# An antibody Fv against an Rrf2 family transcriptional regulator

The site on this Rrf2 family transcriptional regulator from Bacillota posed a problem of mixed chemistry. Acidic side chains lay beside nonpolar ones and exposed backbone, so a binder had to cover greasy surface without stranding polar groups away from water. All structures and binding changes given here were a model's predictions rather than observations.

Target sequence: MISTKGRYSIRILLDLAEHRNGGYIPMKEVAARQDISLKYIEKLMPALKAAGFIESVHGIGGGYRLAREPETYTLWDILLRSEGDLAPVSCLKDGAGACARAADCRTLPVWEGYYRVTREYFSGVTLADLMSLPQGDNYVI

Starting Fv: VH: QVQLVQSGAEVKKPGASVKVSCKASGYIFTFRRMHWVRQAPGQGLEWMGYINPRFGLIKYNEKFRGKATMTSDTSASTAYMELSSLRSDDTAVYYCARQPRPGDLEAYWGQGTTVTVSS VL: DIVMTQSPSTLSASVGDRVTITCKASQDVNNLLAWYQQKPGKAPKLLISDANRLASGVPSRFSGSGSGTEFTLTISSLQPDDFATYFCQQLYSVPLTFGQGTKLEIK

In silico complex, binder last:
């Protein structure tokens, strides 16, 4: 399910995309612009780095930047890698065998449809798309 | 059973315009970008751009900016590409395509629309 | 623009041969490379996505390899149906450029 981890990961990556300058962006600047605590951003970054979404440099003046072009980041991939799993029920998780209740579960086809539509929906939106949308009233959820 | 069905062949004189359509079925039209690719006679494939119909966002190959205009009609699940001020070197087959995203194992192409520009 | 250069431009081979087609990118495209097969008068057909993933319904004699700037399409044992033109395409950065094509002809 989509939580604060997924939503904030999108905001962080979008901020890095919008402020790209060839160098590394200090985490304090992202924190200030997005009104997200620095401690919470630090909690999210290991998964984003492991996914190959960001690069980092340690030390004084260190920071983060996007590892790839904004066109290559789908919201589905960002959400999946930050949340770890987006299946609405355990039977639909990757690597899951037949659920013990699958033969008796009349709602499973509904969850399959929901999951498929959700994956297709988020896979159709990139960071580049978000960068091209009109900026609203400076509210970001 | 995704299908992309394009409008028929067109013969035009230099200076005219042409609008090629691409009707999509078998998926939710606003969930995927629609790409346009051209192939001049005996030549390779050339990416022209895409439209993201969910937001009306368009990215052109700069070579075709000003020549091509991409639009869509979401109520008809149809993408359009208009070519203006046609010249003989615009003679080509024009394809619409749903190209693969990272992780996709499928791509879909329309049958192609031949546009011939001759005096 | 990222230039995609295929080699060879034309390849003659016999049924049963193993063939290799190479695609070189002018800059790093990660693994965001697709291979297509095109027969005369027909639209291209996806063979390989993400450099090495076999597309749905494509025979296992097709395989892809490589990353970064050099990529290879391999056909392990040519069949009569495989004589066609092959294109690579990078999907990393717009414009999403194609290679110039490799025509695979019967010997």
């Amino acid at each position: 399910m989509i939580s604060t981890k997924g939503r904030y990961s999108i905001r962080i990556l979008l901020d890095l995309a919008e402020h790209r300058n060839g160098g590394y962006i200090p985490m304090k600047e992202v924190a200030a612009r997005q009104d997200i605590s620095l401690k919470y951003i630090e909690k999210l970054m290991p998964a984003l780095k492991a996914a190959g979404f960001i690069e980092s440099v340690h030390g004084i003046g260190g920071g983060y930047r996007l590892a790839r072009e904004p066109e290559t980041y789908t919201l589905w991939d960002i959400l999946l890698r930050s949340e770890g799993d987006l299946a609405p029920v355990s039977c639909l998780k990757d690597g899951a065998g037949a659920c013990a209740r699958a033969a008796d579960c009349r709602t499973l086809p509904v969850w399959e449809g929901y999951y498929r539509v959700t994956r297709e929906y988020f896979s159709g939106v990139t960071l580049a798309d978000l960068m091209s949308l009109p900026q609203g009233d400076n509210y970001v959820i | 059973q995704v299908q992309l069905v394009q409008s028929g062949a067109e013969v035009k004189k230099p200076g005219a315009s042409v609008k090629v359509s691409c009707k999509a079925s078998g998926y939710i039209f606003t969930f995927r970008r629609m790409h346009w690719v051209r192939q001049a006679p005996g030549q390779g494939l050339e990416w022209m751009g895409y439209i993201n119909p969910r937001f009306g966002l368009i990215k052109y190959n700069e070579k075709f900016r000003g020549k091509a205009t991409m639009t869509s009609d979401t109520s008809a699940s149809t993408a359009y590409m208009e070519l203006s001020s046609l010249r003989s070197d615009d003679t080509a087959v024009y394809y619409c395509a749903r190209q693969p995203r990272p992780g996709d194992l499928e791509a879909y192409w329309g049958q192609g629309t031949t546009v011939t520009v001759s005096s | 623009d990222i230039v995609m250069t295929q080699s060879p431009s034309t390849l003659s081979a016999s049924v049963g041969d193993r063939v290799t087609i190479t695609c070189k990118a002018s800059q790093d495209v990660n693994n965001l490379l697709a291979w297509y097969q095109q027969k005369p008068g027909k639209a291209p057909k996806l063979l390989i996505s993400d450099a090495n993933r076999l597309a749905s319904g494509v025979p296992s004699r097709f395989s892809g390899s490589g990353s970064g700037t050099e990529f290879t399409l391999t056909i392990s044992s040519l069949q009569p149906d495989d004589f066609a033109t092959y294109f690579c395409q990078q999907l990393y950065s717009v414009p999403l450029t194609f290679g110039q094509g490799t025509k695979l002809e019967i010997k």

Numbering runs sequentially along each chain, without an antibody scheme. Binder residues are marked HC (heavy chain) or LC (light chain), and unmarked residues belong to the target. Each step was made on, and compared with, the best design so far, called the reference.

## HC CDR2 and the light-chain loops

Step 1. In the variant with leucine in place of HC Arg54, the predicted bond with the target was stronger than in the starting design. Arginine had lain against Tyr121 and Val125 and hydrogen-bonded to the Tyr121 backbone. Leucine kept only the Tyr121 packing, while HC Arg32 gained a hydrogen bond to the Glu120 backbone and HC Asn52 lost its own to the Gly124 backbone. An uncharged side chain probably suited this nonpolar patch better. The variant became the reference.

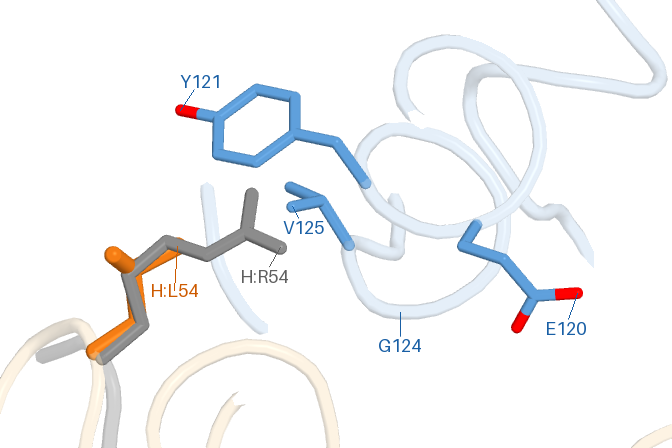
Leucine (orange) in place of HC Arg54 (gray), with target Glu120, Tyr121, Gly124 and Val125 in blue. In every panel, a dashed line is a polar contact in that particular model; the text goes by what most predictions agree on, which may be fewer bonds.

Step 2. With tyrosine in place of LC Leu32, the variant was expected to bind more tightly than the reference. Leucine had touched Thr72 alone. Tyrosine kept that contact and also packed against and hydrogen-bonded to Arg68, suggesting that a ring with a polar tip made better use of the space. The mutation was carried forward.

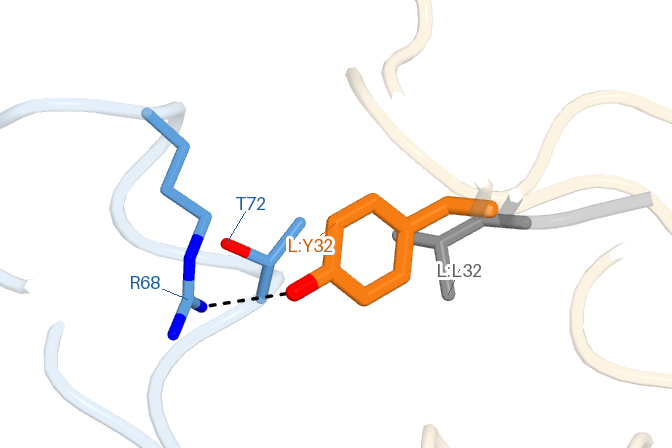
Tyrosine in place of LC Leu32, with target Arg68 and Thr72.

Step 3. Carrying arginine in place of LC Tyr92, the binder was impaired in predicted binding. Tyrosine had covered Arg68, Glu69 and Thr72 and hydrogen-bonded to the Glu69 backbone. Arginine merely rested against Glu69, forming no salt bridge, and HC Tyr50 lost its packing with Glu71. The reduced coverage was the likely cost, and tyrosine stayed.

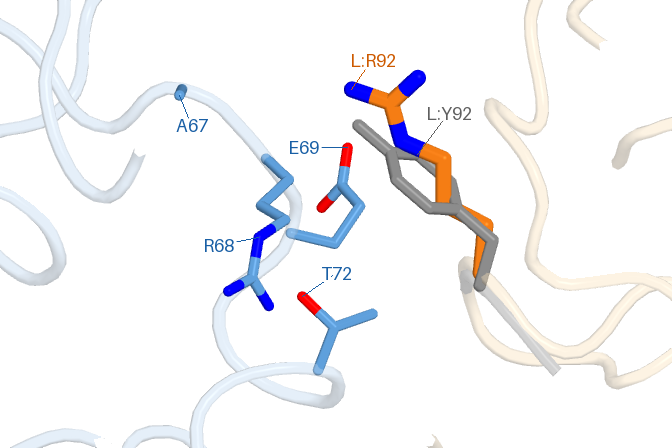
Arginine in place of LC Tyr92, with target Ala67, Arg68, Glu69 and Thr72.

Step 4. Arginine in place of HC Asn52 was expected to weaken the complex greatly. Asparagine had hydrogen-bonded to Asp129. Arginine made a salt bridge there and bonded to the Gly124 backbone, while HC Arg32 lost its bond to the Glu120 backbone. These contacts did not explain so large a penalty, though the longer side chain may have been hard to accommodate. Asparagine was retained.

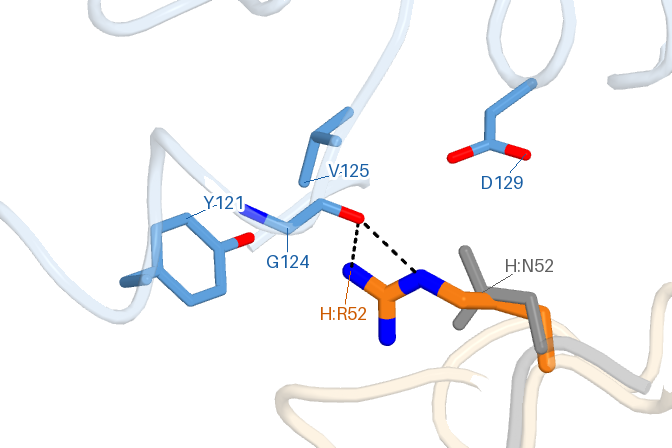
Arginine in place of HC Asn52, with target Tyr121, Gly124, Val125 and Asp129.

## HC CDR3 and CDR1

Step 5. As for lysine in place of HC Pro102, the modelled variant bound much like the reference. Proline had only grazed Thr72, and lysine found no lasting partner. Losses elsewhere, including the salt bridge from HC Arg33 to Glu71, may have been offset by new hydrogen bonds from HC Asn52 to the Gly124 backbone and HC Lys59 to Ser132. The reference stood.

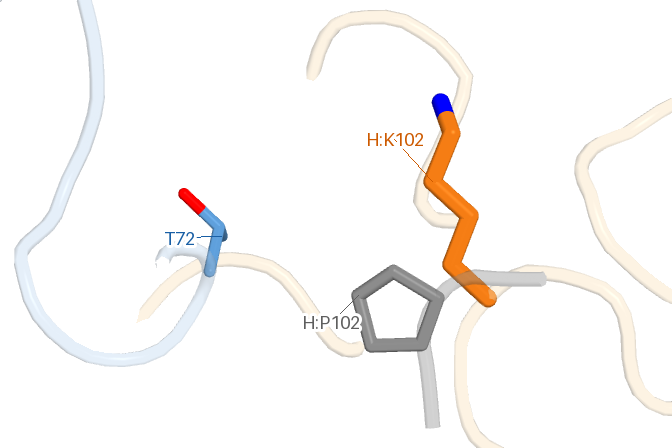
Lysine in place of HC Pro102, with target Thr72.

Step 6. With the reference as the baseline, glutamine in place of HC Arg33 lowered predicted affinity. Arginine had formed salt bridges with Glu71 and Asp129 and a hydrogen bond to Thr126. Glutamine managed only a hydrogen bond to Asp129, and HC Tyr50 and HC Phe55 lost packing against those acids. A neutral amide seemed a poor substitute for a long cation between carboxylates, and it was not adopted.

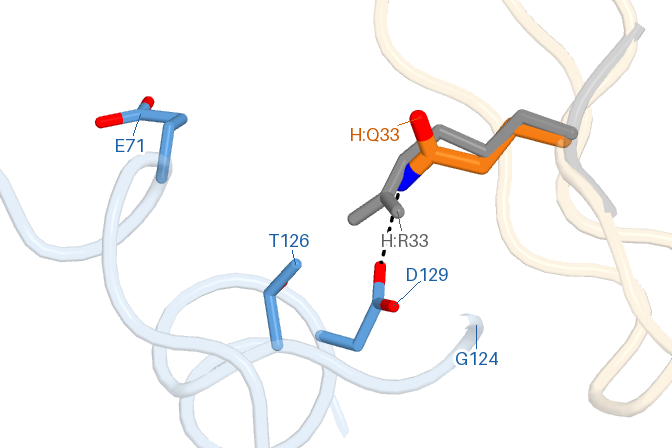
Glutamine in place of HC Arg33, with target Glu71, Gly124, Thr126 and Asp129.

Step 7. In the variant with histidine in place of HC Phe31, computed binding was far weaker than in the reference. Phenylalanine had nestled against Val117, Glu120 and Tyr121 on a target helix. The variant could not be placed reliably, so its contacts were unknown. A more polar ring plausibly suited this largely nonpolar surface poorly. Phenylalanine remained.

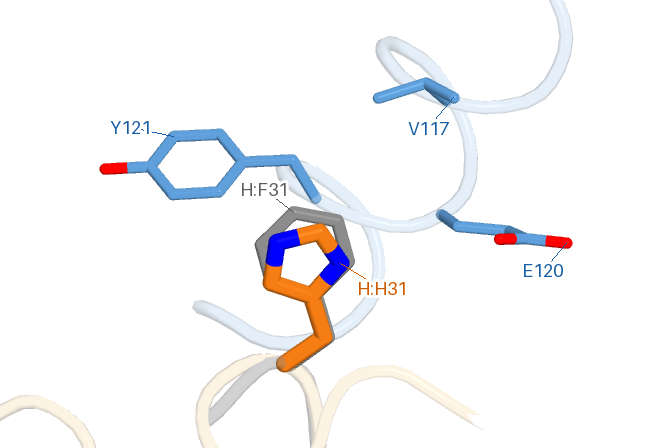
Histidine in place of HC Phe31, laid onto the reference pose, with target Val117, Glu120 and Tyr121.

Step 8. One would have expected the variant with glutamine in place of HC Arg32 to bind about as tightly as the reference. Arginine had leaned on Glu120 and bonded to its backbone. Glutamine held no persistent contact, but HC Asn52 regained its bond to the Gly124 backbone, perhaps in compensation. The mutation was set aside.

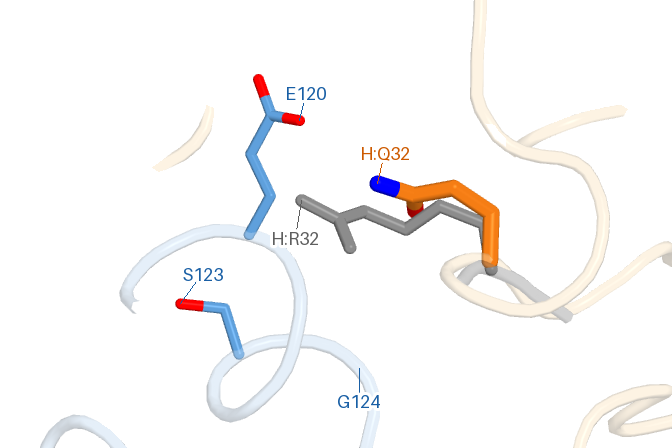
Glutamine in place of HC Arg32, with target Glu120, Ser123 and Gly124.

Step 9. Carrying leucine in place of HC Arg101, the binder was improved in predicted binding. This arginine had formed a salt bridge with Glu120 in the starting design, but in the reference it only lay against Ser123. Leucine settled on Gly124, and new packing appeared from HC Arg32 to Gly124 and from HC Pro102 to Thr72 and Thr74. Shedding a bulky, unpaired charge may have let the loops sit closer. This became the reference.

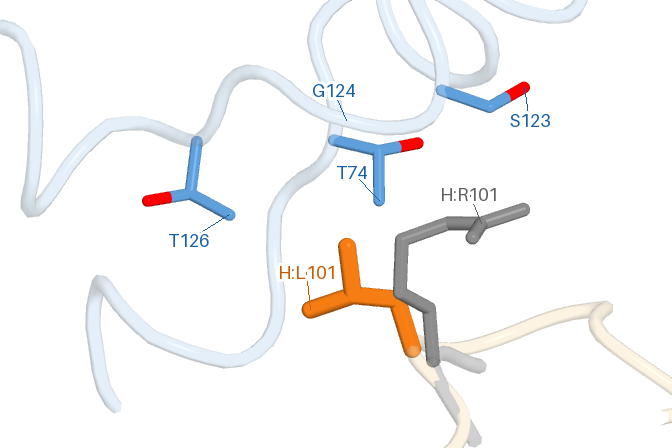
Leucine in place of HC Arg101, with target Thr74, Ser123, Gly124 and Thr126.

Step 10. Serine in place of HC Arg32 was expected to weaken the complex. Arginine by then covered Ser123 and Gly124 besides bonding to the Glu120 backbone, whereas serine made no stable contact. HC Leu101 moved from Gly124 to Glu120, HC Pro102 left Thr72, and gains at HC Arg33 and HC Asn52 apparently fell short. Glutamine had been tolerated on an earlier reference, so either serine was too small or the position had come to matter more. Arginine stayed.

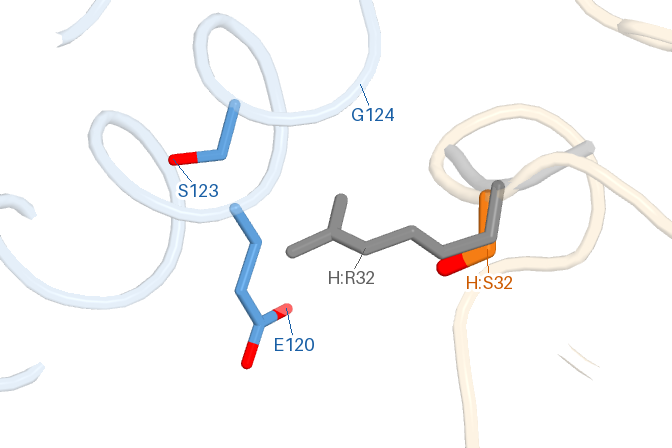
Serine in place of HC Arg32, with target Glu120, Ser123 and Gly124.

## Around the target's Arg68 to Thr72 stretch

Step 11. Regarding valine in place of LC Tyr32, the variant was predicted to bind much like the reference. Valine kept the Thr72 contact but gave up the packing and hydrogen bond with Arg68, and HC Pro102 left Thr74. The contacts did not explain this tolerance, which cast doubt on Arg68 as the sole source of the gain in step 2. Tyrosine was kept.

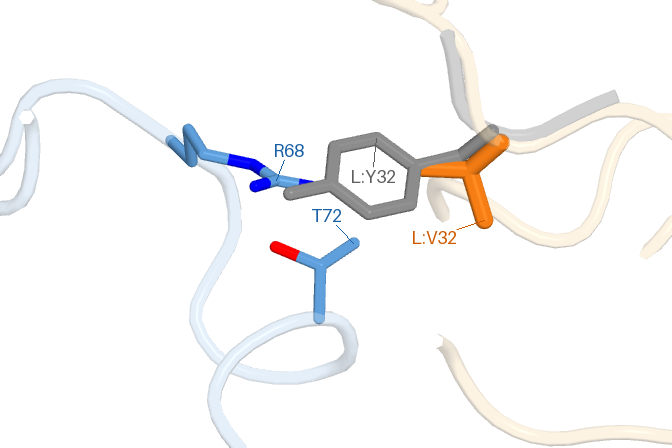
Valine in place of LC Tyr32, with target Arg68 and Thr72.

Step 12. Against the reference, threonine in place of LC Ser93 kept computed affinity near baseline. Both side chains touched Glu69, and threonine added a hydrogen bond to it, while HC Pro102 lost contact with Thr74. The new bond may have done little more than replace one to water. The reference did not change.

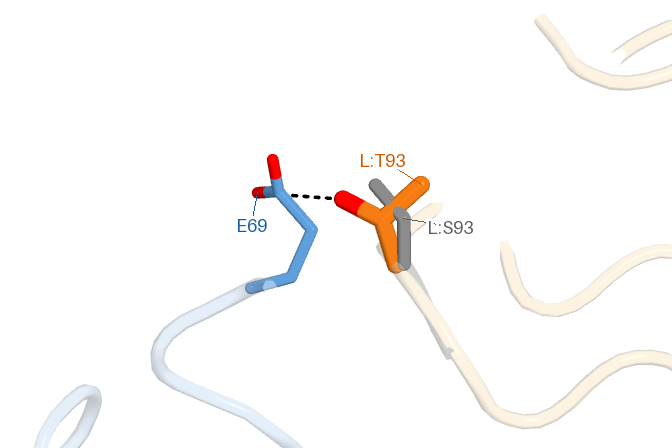
Threonine in place of LC Ser93, with target Glu69.

Step 13. In the variant with serine in place of HC Arg33, the modelled bond with the target was weaker than in the reference. Arginine's links to Glu71, Thr126 and Asp129 vanished, and serine replaced none of them. HC Tyr50 abandoned Glu71 for a hydrogen bond to Asp129, which HC Phe55 no longer touched. Like glutamine in step 6, serine pointed to a need for reach and positive charge, and it was dropped.

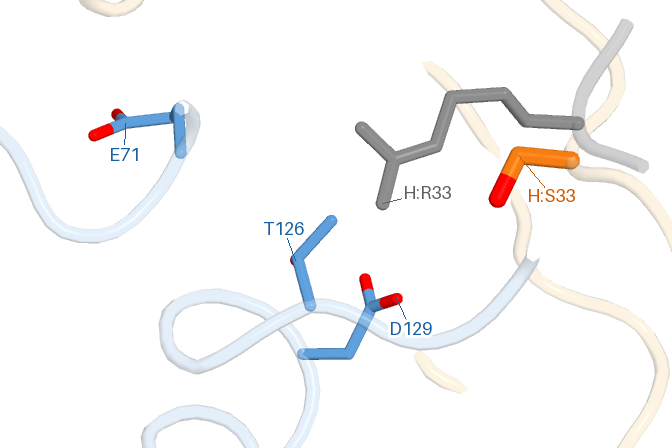
Serine in place of HC Arg33, with target Glu71, Thr126 and Asp129.

Step 14. With serine in place of LC Asn30, the variant was expected to bind about as tightly as the reference. Asparagine had scarcely brushed Arg68, and serine had no regular partner, so there was apparently little to lose at this rim position. Asparagine remained.

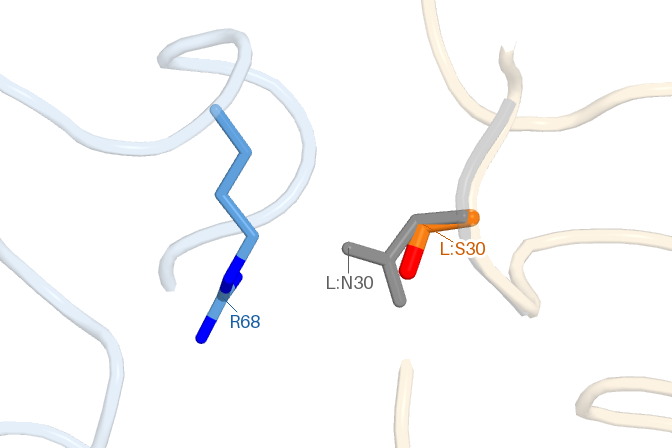
Serine in place of LC Asn30, with target Arg68.

## The helix face around the target's Tyr121

Step 15. Carrying threonine in place of HC Phe31, the binder was impaired in modelled binding. The ring's packing against Val117, Glu120 and Tyr121 gave way to glancing contact with Glu120 and Gly124, and HC Arg32 came off Gly124. Taken with histidine, this suggested that the position needed both bulk and nonpolar character. Phenylalanine was retained.

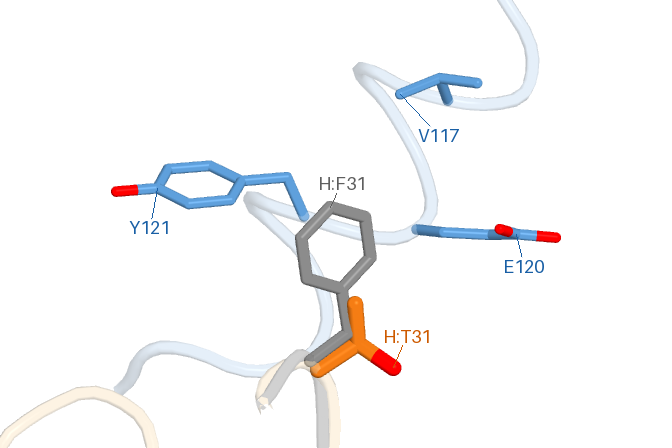
Threonine in place of HC Phe31, with target Val117, Glu120 and Tyr121.

Step 16. Phenylalanine in place of HC Leu54 was expected to leave the strength of the complex essentially unchanged. Either side chain lay against Tyr121, and the larger ring reached nothing new, while HC Phe55 lost contact with Asp129. Nonpolar character seemed to matter more than exact shape. Leucine stayed.

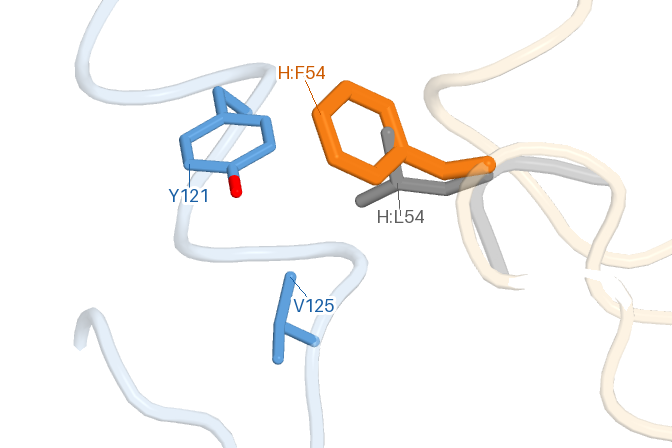
Phenylalanine in place of HC Leu54, with target Tyr121 and Val125.

## The whole interface

The best design was the reference from step 9, with leucine in place of HC Arg54, tyrosine in place of LC Leu32 and leucine in place of HC Arg101. It was predicted to bind far better than the start, and its interface was modelled with confidence.

Final Fv: VH: QVQLVQSGAEVKKPGASVKVSCKASGYIFTFRRMHWVRQAPGQGLEWMGYINPLFGLIKYNEKFRGKATMTSDTSASTAYMELSSLRSDDTAVYYCARQPLPGDLEAYWGQGTTVTVSS VL: DIVMTQSPSTLSASVGDRVTITCKASQDVNNYLAWYQQKPGKAPKLLISDANRLASGVPSRFSGSGSGTEFTLTISSLQPDDFATYFCQQLYSVPLTFGQGTKLEIK

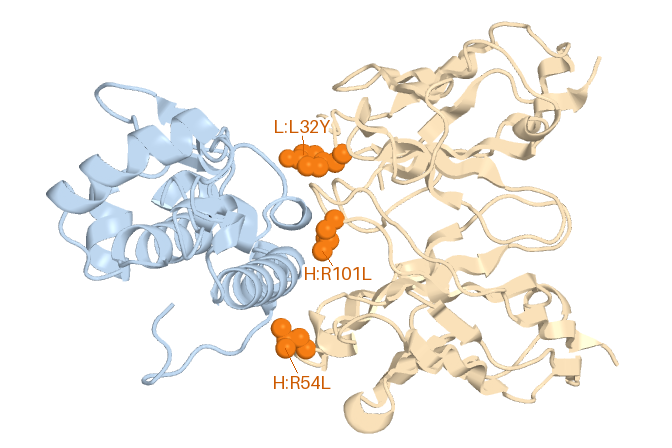
The final complex, with the target pale blue, the binder pale orange and the side chains that differ from the start as orange spheres.

The predictions favored a large nonpolar ring at HC 31 against Val117, Glu120 and Tyr121, and a long cation at HC 33 between Glu71 and Asp129. They also favored compact, polar asparagine at HC 52 beside Asp129, tyrosine at LC 92 across Arg68, Glu69 and Thr72, and nonpolar side chains at HC 54 and HC 101. HC Tyr50, HC Phe55 and HC Leu57 made contacts too, but were never varied. There was latitude at LC 30, LC 93 and HC 102, and tyrosine or valine served at LC 32.

The choices to avoid, by these predictions, were smaller, more polar residues at HC 31, shorter neutral ones at HC 33, and serine at HC 32. Nor did the site's acidity make positive charge generally useful: arginine was favored where it spanned carboxylates or lay along the target backbone, at HC 33 and HC 32, but disfavored at HC 52, HC 54, HC 101 and LC 92.